Client: The target is a glutaredoxin from an Acidobacteriota bacterium: MSSELKQQVEDLIVNNPVHVFMKGTPEWPQCGFSKATCDALRSIDVQFTATNVLEDLDDYRATLLDVAAWPTIPQVFIGGDFVGGCDIVLEMLRNGELEEKIGALTEE

The starting nanobody, numbered sequentially along its chain, is: QVQLVESGGGLVRTGGSLRLSCAASGSESKSYIFKWYRQAPGLQREWIATILRNGSTSYASSVEGRFTGSRENEETVYLYLNNLEPEDTAVYYCEVIVLATIKGYWGQGTQVTVSS

Backbone model:
């Protein structure tokens, strides 16, 4: 894990209201969990940014484990907070918490 | 250029009812969350209801059981005010949150006055 990558990951989390670390891209997801996570965000018309962790998988995996204490991909960050992976995001979509969490970003 | 049109306020006697409405327009995305607030003279603005995209609602304890929010369609919500009391006198505000841009927009408010 490099200190440069950790800083870049932290900057992505802070500077983007909704950010997804995923396998592949939103246009061409390369795992079913990553695809389902993107689909959940799209179903509520949320704009999000994404990082394709396959570009440096071992370093991203180690860095994200350190940052979020979460071992799997995808990882979703909202307003600088780690909210979960695919299963958690899908549950938040079903119960309305996903849109409520994102909507709360308009508050200061 | 999101615009909100609020209506339905007015003067009503204790025990009466009103229906407030809020309609949003001007966003490319119609993925909206609506919130209702009120502000009585000399008090801080108080959240009173949230209406989610799926129509689910939540309420402040001060109005639960008397006020009902509903979603007519993607762009329009109502707040039904029942069993009104003089303490409900306030300017009622609608906020729309556009999820695509994560931006909130406020209406100008509509006055509700409850006489004894």
């Amino acid at each position: 894990m490099s200190s440069e990558l950790k800083q870049q990951v932290e900057d992505l989390i802070v500077n983007n209201p909704v950010h997804v670390f995923m396998k592949g891209t939103p246009e061409w997801p390369q795992c079913g969990f990553s695809k389902a996570t993107c689909d959940a965000l799209r179903s509520i018309d949320v704009q999000f940014t994404a990082t394709n962790v396959l570009e440096d998988l071992d370093d991203y995996r180690a860095t994200l484990l350190d940052v979020a204490a979460w071992p799997t991909i995808p990882q979703v960050f909202i307003g600088g907070d780690f909210v979960g992976g695919c299963d958690i995001v899908l549950e938040m979509l079903r119960n309305g918490e996903l849109e409520e969490k994102i909507g709360a970003l308009t508050e200061e | 250029q999101v615009q909100l049109v609020e209506s339905g306020g007015g003067l009503v006697r204790t025990g009466g009812s009103l229906r407030l409405s809020c309609a949003a327009s001007g966003s490319e995305s119609k993925s909206y969350i609506f919130k209702w607030y009120r502000q009585a003279p000399g008090l801080q603005r108080e959240w009173i209801a949230t209406i989610l995209r799926n129509g689910s609602t939540s309420y402040a304890s001060s109005v639960e059981g008397r006020f009902t929010g509903s979603r007519e369609n993607e762009e329009t919500v109502y707040l039904y005010l029942n069993n009104l009391e003089p303490e409900d006198t306030a300017v009622y505000y609608c906020e729309v949150i556009v999820l695509a841009t994560i931006k909130g927009y406020w209406g100008q408010g509509t006055q509700v006055t409850v006489s004894s």

Consultant: Every structure, and every gain, loss or tie discussed here, is a computed estimate rather than a measurement.

Client: The first step swaps the binder's glycine 104 to isoleucine. What happens?

Consultant: Predicted affinity falls sharply. Gly104, in the CDR3 loop, only grazes the target's Thr106, and the variant cannot be placed reliably. A branched side chain may be hard to accommodate in this version of the binder.

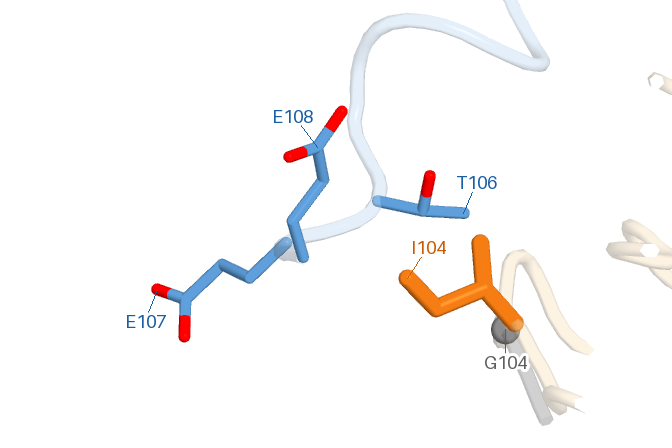
Glycine 104 to isoleucine near target Thr106, Glu107 and Glu108, with the old side chain gray, the new one orange and the target blue. In every panel, a dashed line is a polar contact in that particular model; the description keeps to bonds found in a majority of the models.

Client: What about serine 31 to asparagine with lysine 35 to tyrosine?

Consultant: The pair ranks far worse. In CDR1, Ser31 hydrogen-bonds to the backbone of target Ile44, and Lys35 forms a salt bridge with target Glu107. No dependable pose remains. Tyrosine cannot supply the positive charge, though either swap could be responsible.

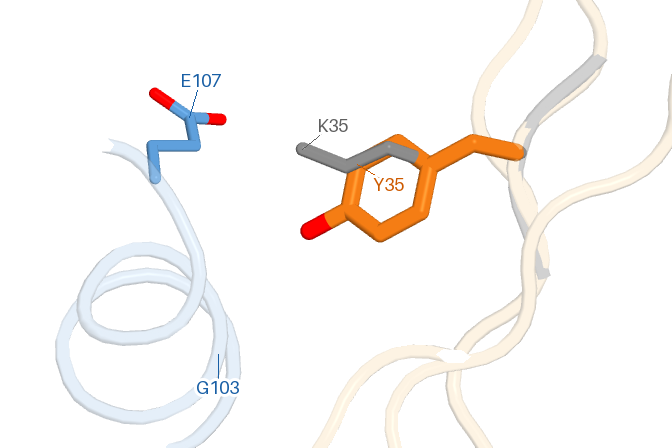
Lysine 35 to tyrosine, overlaid on the earlier pose, near target Gly103 and Glu107.

Client: And leucine 52 to alanine with leucine 99 to histidine?

Consultant: The calculation strongly disfavors them. Leu52 in CDR2 rests against target Gly96 and Glu99, while the binder's Leu99 in CDR3 meets target Ile102. Shortening one and making the other polar plausibly removes useful nonpolar contact, and the binding mode becomes uncertain.

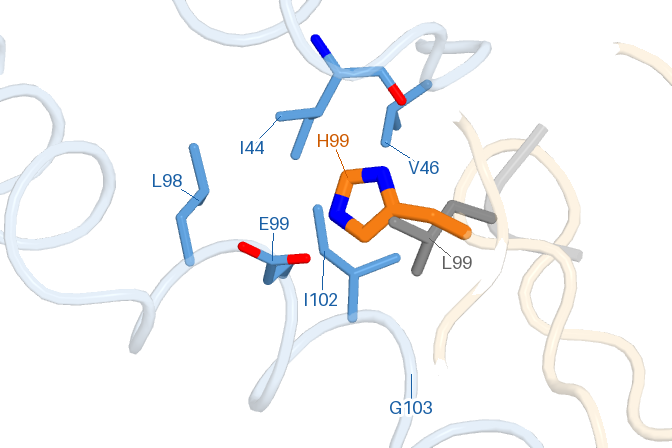
Leucine 99 to histidine, overlaid on the earlier pose, near target Ile44, Val46 and Ile102.

Client: How do isoleucine 97 to serine and isoleucine 102 to leucine fare?

Consultant: This is expected to be a much weaker binder. In CDR3, Ile97 covers target Gly103 and Thr106, and the binder's Ile102 nestles against the target's Pro17, Ile102 and Leu105. Serine gives up nonpolar bulk and leucine shifts a branch, but without a trustworthy pose their effects cannot be separated.

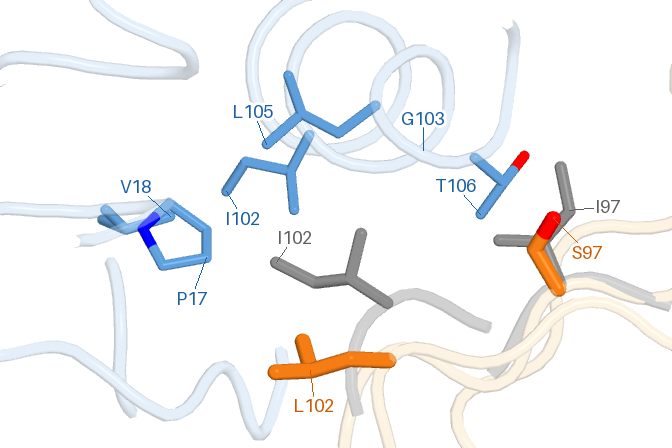
Isoleucine 97 to serine and isoleucine 102 to leucine, overlaid on the earlier pose, near target Pro17, Ile102 and Thr106.

Client: Suppose we swap isoleucine 33 to threonine and arginine 53 to tryptophan?

Consultant: That ranks far worse, with no clear placement. Ile33 in CDR1 leans on target Glu99. Arg53 in CDR2 lies against target Ile44 and Glu99, hydrogen-bonds to the backbone of target Ser43, and bonds to Glu99 through its own backbone. Rigid, uncharged tryptophan may be a poor substitute, and threonine offers less nonpolar surface.

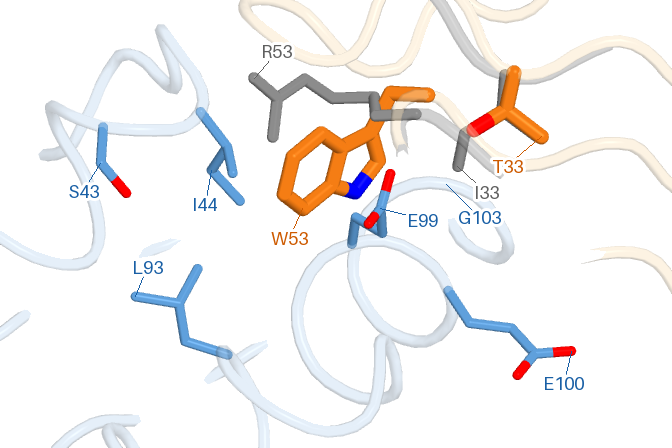
Isoleucine 33 to threonine and arginine 53 to tryptophan, overlaid on the earlier pose, near target Ser43, Ile44 and Glu99.

Client: What of isoleucine 33 to tyrosine with alanine 100 to arginine?

Consultant: Predicted affinity falls steeply. Ile33 sits against target Glu99, and Ala100 in CDR3 just brushes the target's loop at Asp45, Val46 and Gln47. Both replacements are much larger, so crowding could explain why no convincing pose emerges, despite the acid available near the arginine.

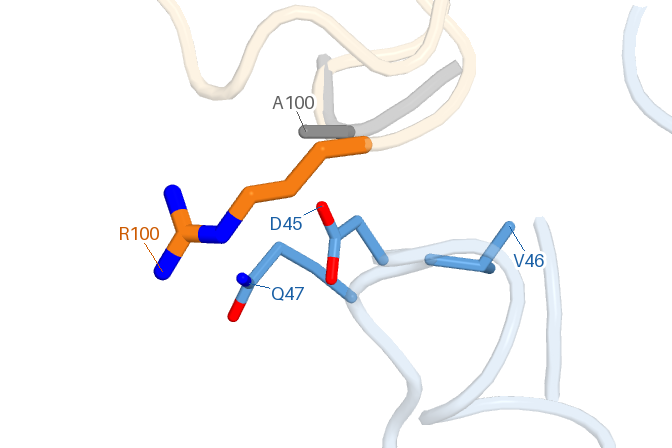
Alanine 100 to arginine, overlaid on the earlier pose, near target Asp45, Val46 and Gln47.

Client: How about leucine 99 to isoleucine and isoleucine 102 to valine?

Consultant: These are computed to be highly unfavorable. Both original side chains touch the target's Ile102, and the variant has no reliable pose. Since both stay hydrophobic, I infer that shape and reach matter at one or both positions.

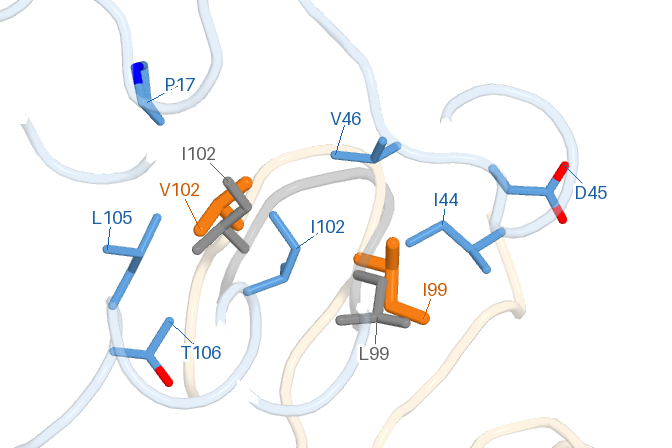
Leucine 99 to isoleucine and isoleucine 102 to valine near target Pro17, Ile102 and Leu105.

Client: What does asparagine 54 to serine do?

Consultant: It ranks better and becomes the working design. Asn54 in CDR2 only skims target Arg94 and Glu99, and the smaller serine makes no lasting target contact. The contacts do not explain the gain, though serine may suit the loop better.

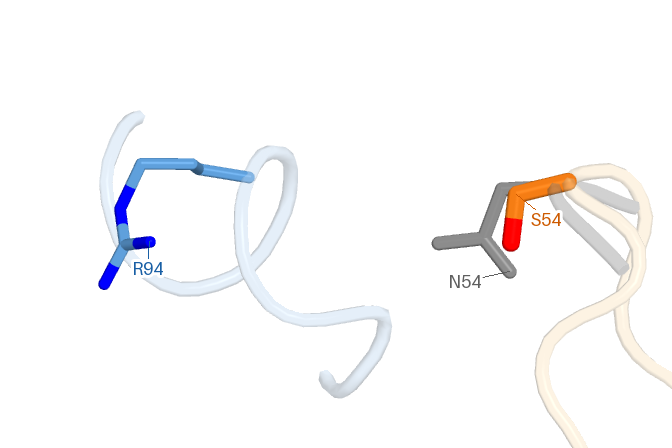
Asparagine 54 to serine near target Arg94.

Client: With Ser54 in place, what about glutamate 95 to proline?

Consultant: The ranking is essentially unchanged, so the swap is not kept. Glu95, at the base of CDR3, scarcely reaches target Thr106, and proline has no consistent contact. Little seems to depend on that touch.

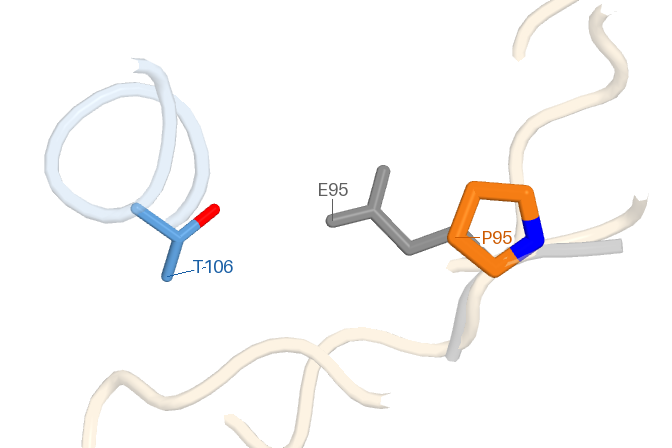
Glutamate 95 to proline near target Thr106.

Client: And glycine 104 to isoleucine on this working design?

Consultant: It again ranks far worse. Glycine's faint contact with target Thr106 gives way to an unresolved binding mode, so Ser54 is not enough to make isoleucine acceptable.

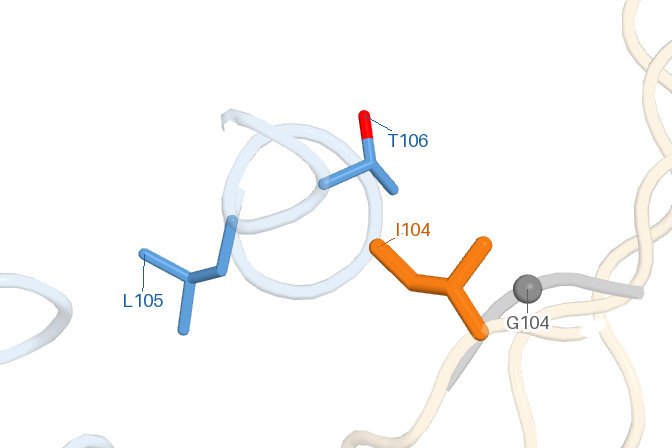
Glycine 104 to isoleucine near target Leu105 and Thr106.

Client: What comes of serine 31 to tyrosine with leucine 52 to asparagine?

Consultant: A much weaker binder is expected, with no settled pose. Tyrosine may be too large to keep serine's hydrogen bond to the backbone of target Ile44, while polar asparagine may not reproduce leucine's fit against target Gly96 and Glu99.

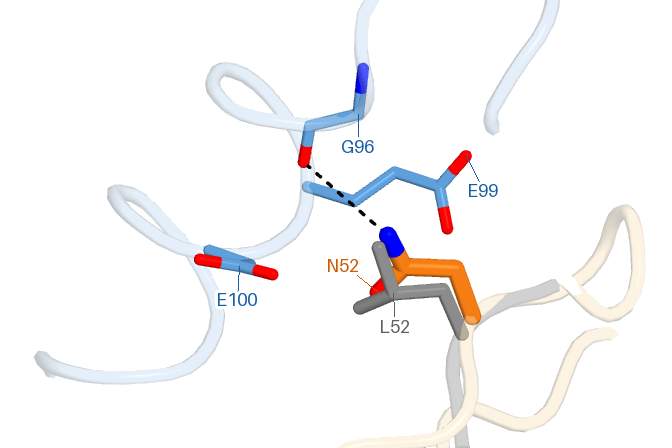
Leucine 52 to asparagine near target Gly96, Glu99 and Glu100.

Client: And leucine 52 to alanine with arginine 53 to glutamate?

Consultant: The calculation heavily disfavors the pair and cannot place it with confidence. Both original residues touch target Glu99. Alanine offers less surface, and glutamate would put a negative charge beside that acid, probably repelling it.

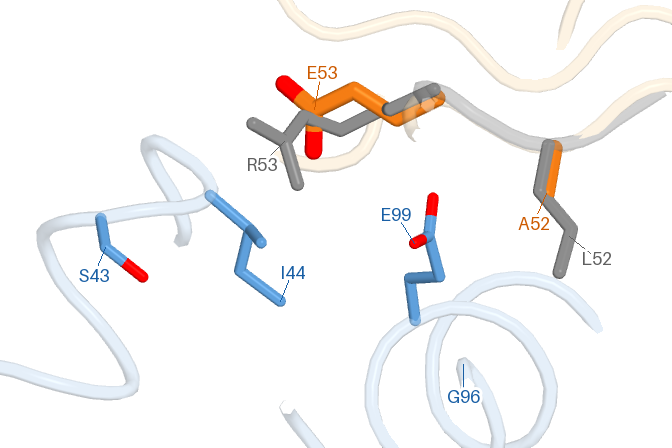
Leucine 52 to alanine and arginine 53 to glutamate, overlaid on the earlier pose, near target Ser43, Gly96 and Glu99.

Client: How does leucine 52 to tryptophan do alongside lysine 103 to glutamate?

Consultant: Predicted affinity falls a long way, and the pose is uncertain. Tryptophan may overfill leucine's spot by target Gly96 and Glu99. Lys103 in CDR3 hardly meets target Thr106, but reversing its charge near an acidic helix could also hurt.

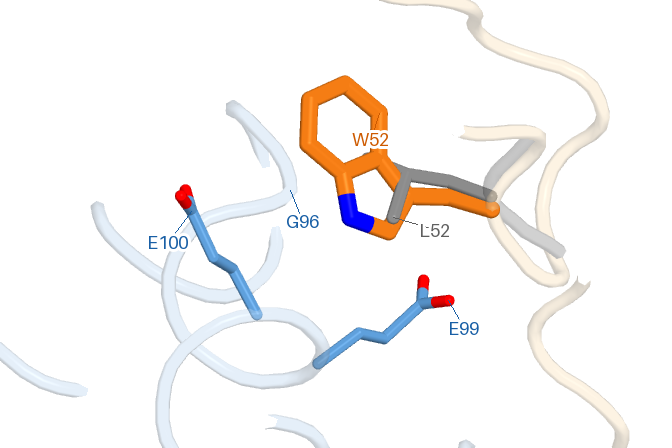
Leucine 52 to tryptophan near target Gly96, Glu99 and Glu100.

Client: What about leucine 52 to asparagine with arginine 53 to tyrosine?

Consultant: That is computed to be very unfavorable, without a credible pose. The swaps remove both leucine's nonpolar surface against target Gly96 and arginine's positive charge near target Glu99, and either loss might matter.

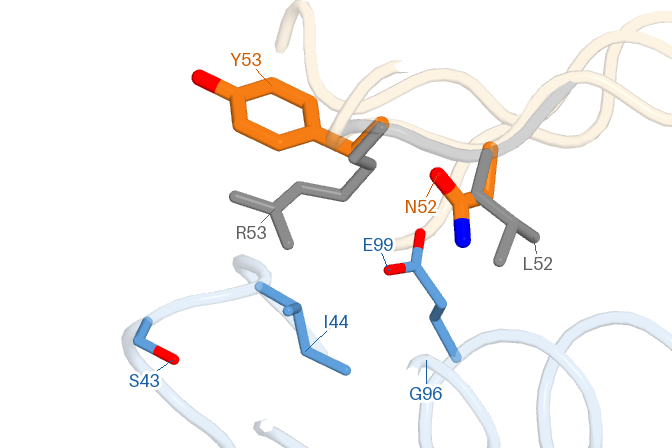
Leucine 52 to asparagine and arginine 53 to tyrosine, overlaid on the earlier pose, near target Ile44, Gly96 and Glu99.

Client: And leucine 52 to arginine alone?

Consultant: It ranks far worse. Arginine keeps the contacts with target Gly96 and Glu99 and even adds a salt bridge to target Glu100, so the contacts do not explain the loss. Leucine's compact, nonpolar shape may matter more than an exposed charge pair, which would fit the other variants at this position.

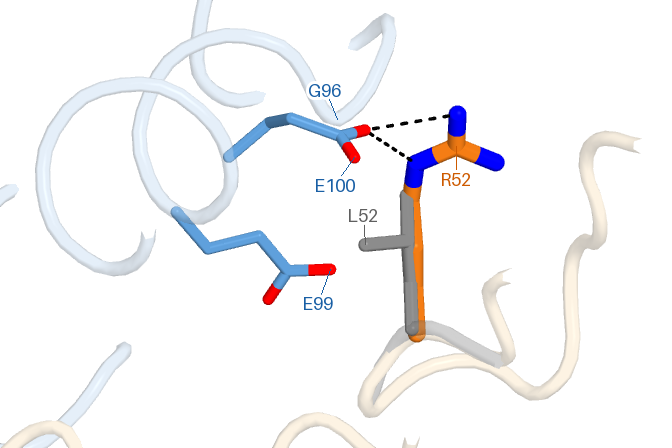
Leucine 52 to arginine near target Gly96, Glu99 and Glu100.

Client: What happens with tyrosine 32 to leucine and glutamate 95 to proline?

Consultant: The calculation favors them, and both enter the working design. Position 32 in CDR1 has no stable target contact before or after, and proline loses the light touch on target Thr106. Elsewhere, the binder's Ala100 settles against target Asp45, while Arg53 loses its hydrogen bond to target Ser43. Proline alone was neutral, which points to Leu32 or the combination, perhaps acting through loop shape.

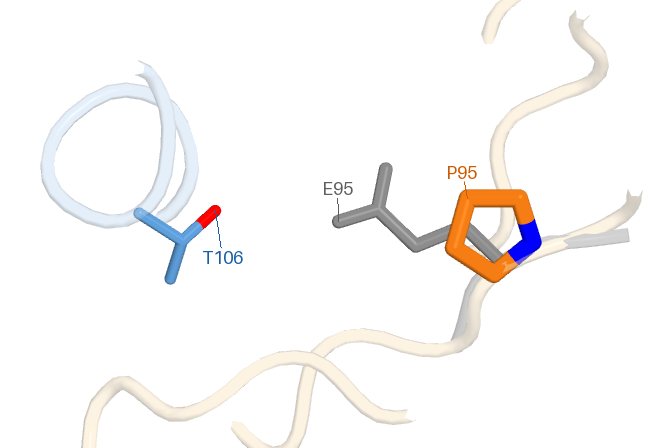
Glutamate 95 to proline near target Thr106.

Client: From there, what about arginine 53 to lysine and leucine 99 to histidine?

Consultant: Predicted affinity falls drastically, leaving no dependable pose. Arg53 now has a salt bridge to target Glu99 along with its packing and backbone bond. Lysine keeps the charge but lacks arginine's broad, flat tip, and histidine puts a polar ring where leucine meets target Ile102. Either could be at fault.

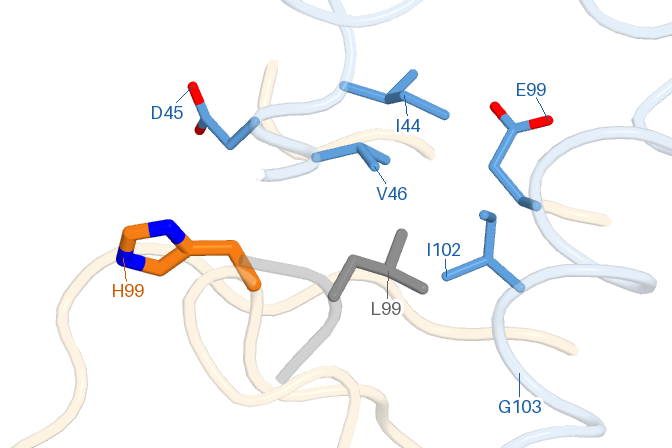
Leucine 99 to histidine near target Ile44, Val46 and Ile102.

Client: And isoleucine 33 to leucine with glycine 104 to isoleucine?

Consultant: This is expected to be a stronger binder, and both swaps are kept. Ile33 only grazes target Glu99 by this stage, whereas leucine packs against it. Ile104 likewise turns a faint touch on target Thr106 into real packing. Since Ile104 was strongly disfavored twice before, its fit probably depends on Leu33, on the swaps at 32 and 95, or on both.

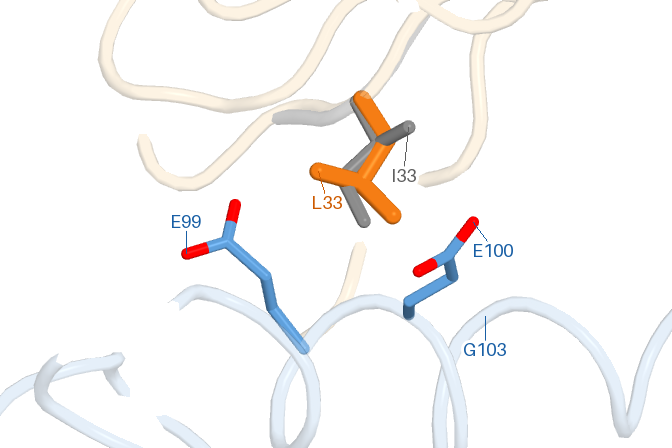
Isoleucine 33 to leucine near target Glu99, Glu100 and Gly103.

Client: Which design is best overall?

Consultant: That last one, which carries Leu32, Leu33, Ser54, Pro95 and Ile104. It ranks far better than the start and has a confidently predicted interface: QVQLVESGGGLVRTGGSLRLSCAASGSESKSLLFKWYRQAPGLQREWIATILRSGSTSYASSVEGRFTGSRENEETVYLYLNNLEPEDTAVYYCPVIVLATIKIYWGQGTQVTVSS

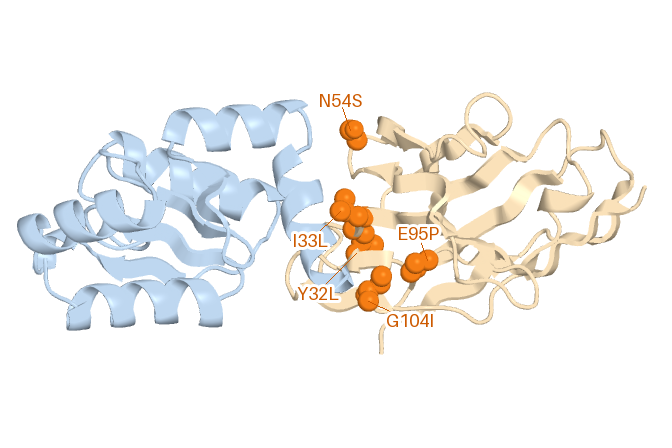
The final complex, with the target pale blue, the binder pale orange and side chains that differ from the start as orange spheres.

Client: So what does this target want from a binder?

Consultant: The predictions favor aliphatic side chains along the target's helix from Glu99 to Glu107. The binder's Leu33 and Leu52 lie against Glu99, its Ile97 and Ile104 against Thr106, and its Leu99 and Ile102 against the target's Ile102.

Around them, the favored design pairs positive charges with target acids, Lys35 with Glu107 and Arg53 with Glu99. It keeps small residues by the target's Ile44 and Asp45, with Ser29 and Ser31 for hydrogen bonds and Ala100 for packing. Away from the contacts, it prefers Ser54, and Leu32 together with Pro95.

The calculation argues against arginine at 52 despite its extra salt bridge, and against Ile104 without the accompanying swaps. It also disfavors variants that shrink the nonpolar contacts, add bulky rings or replace Arg53, though that evidence comes from paired swaps and is less certain for any single position.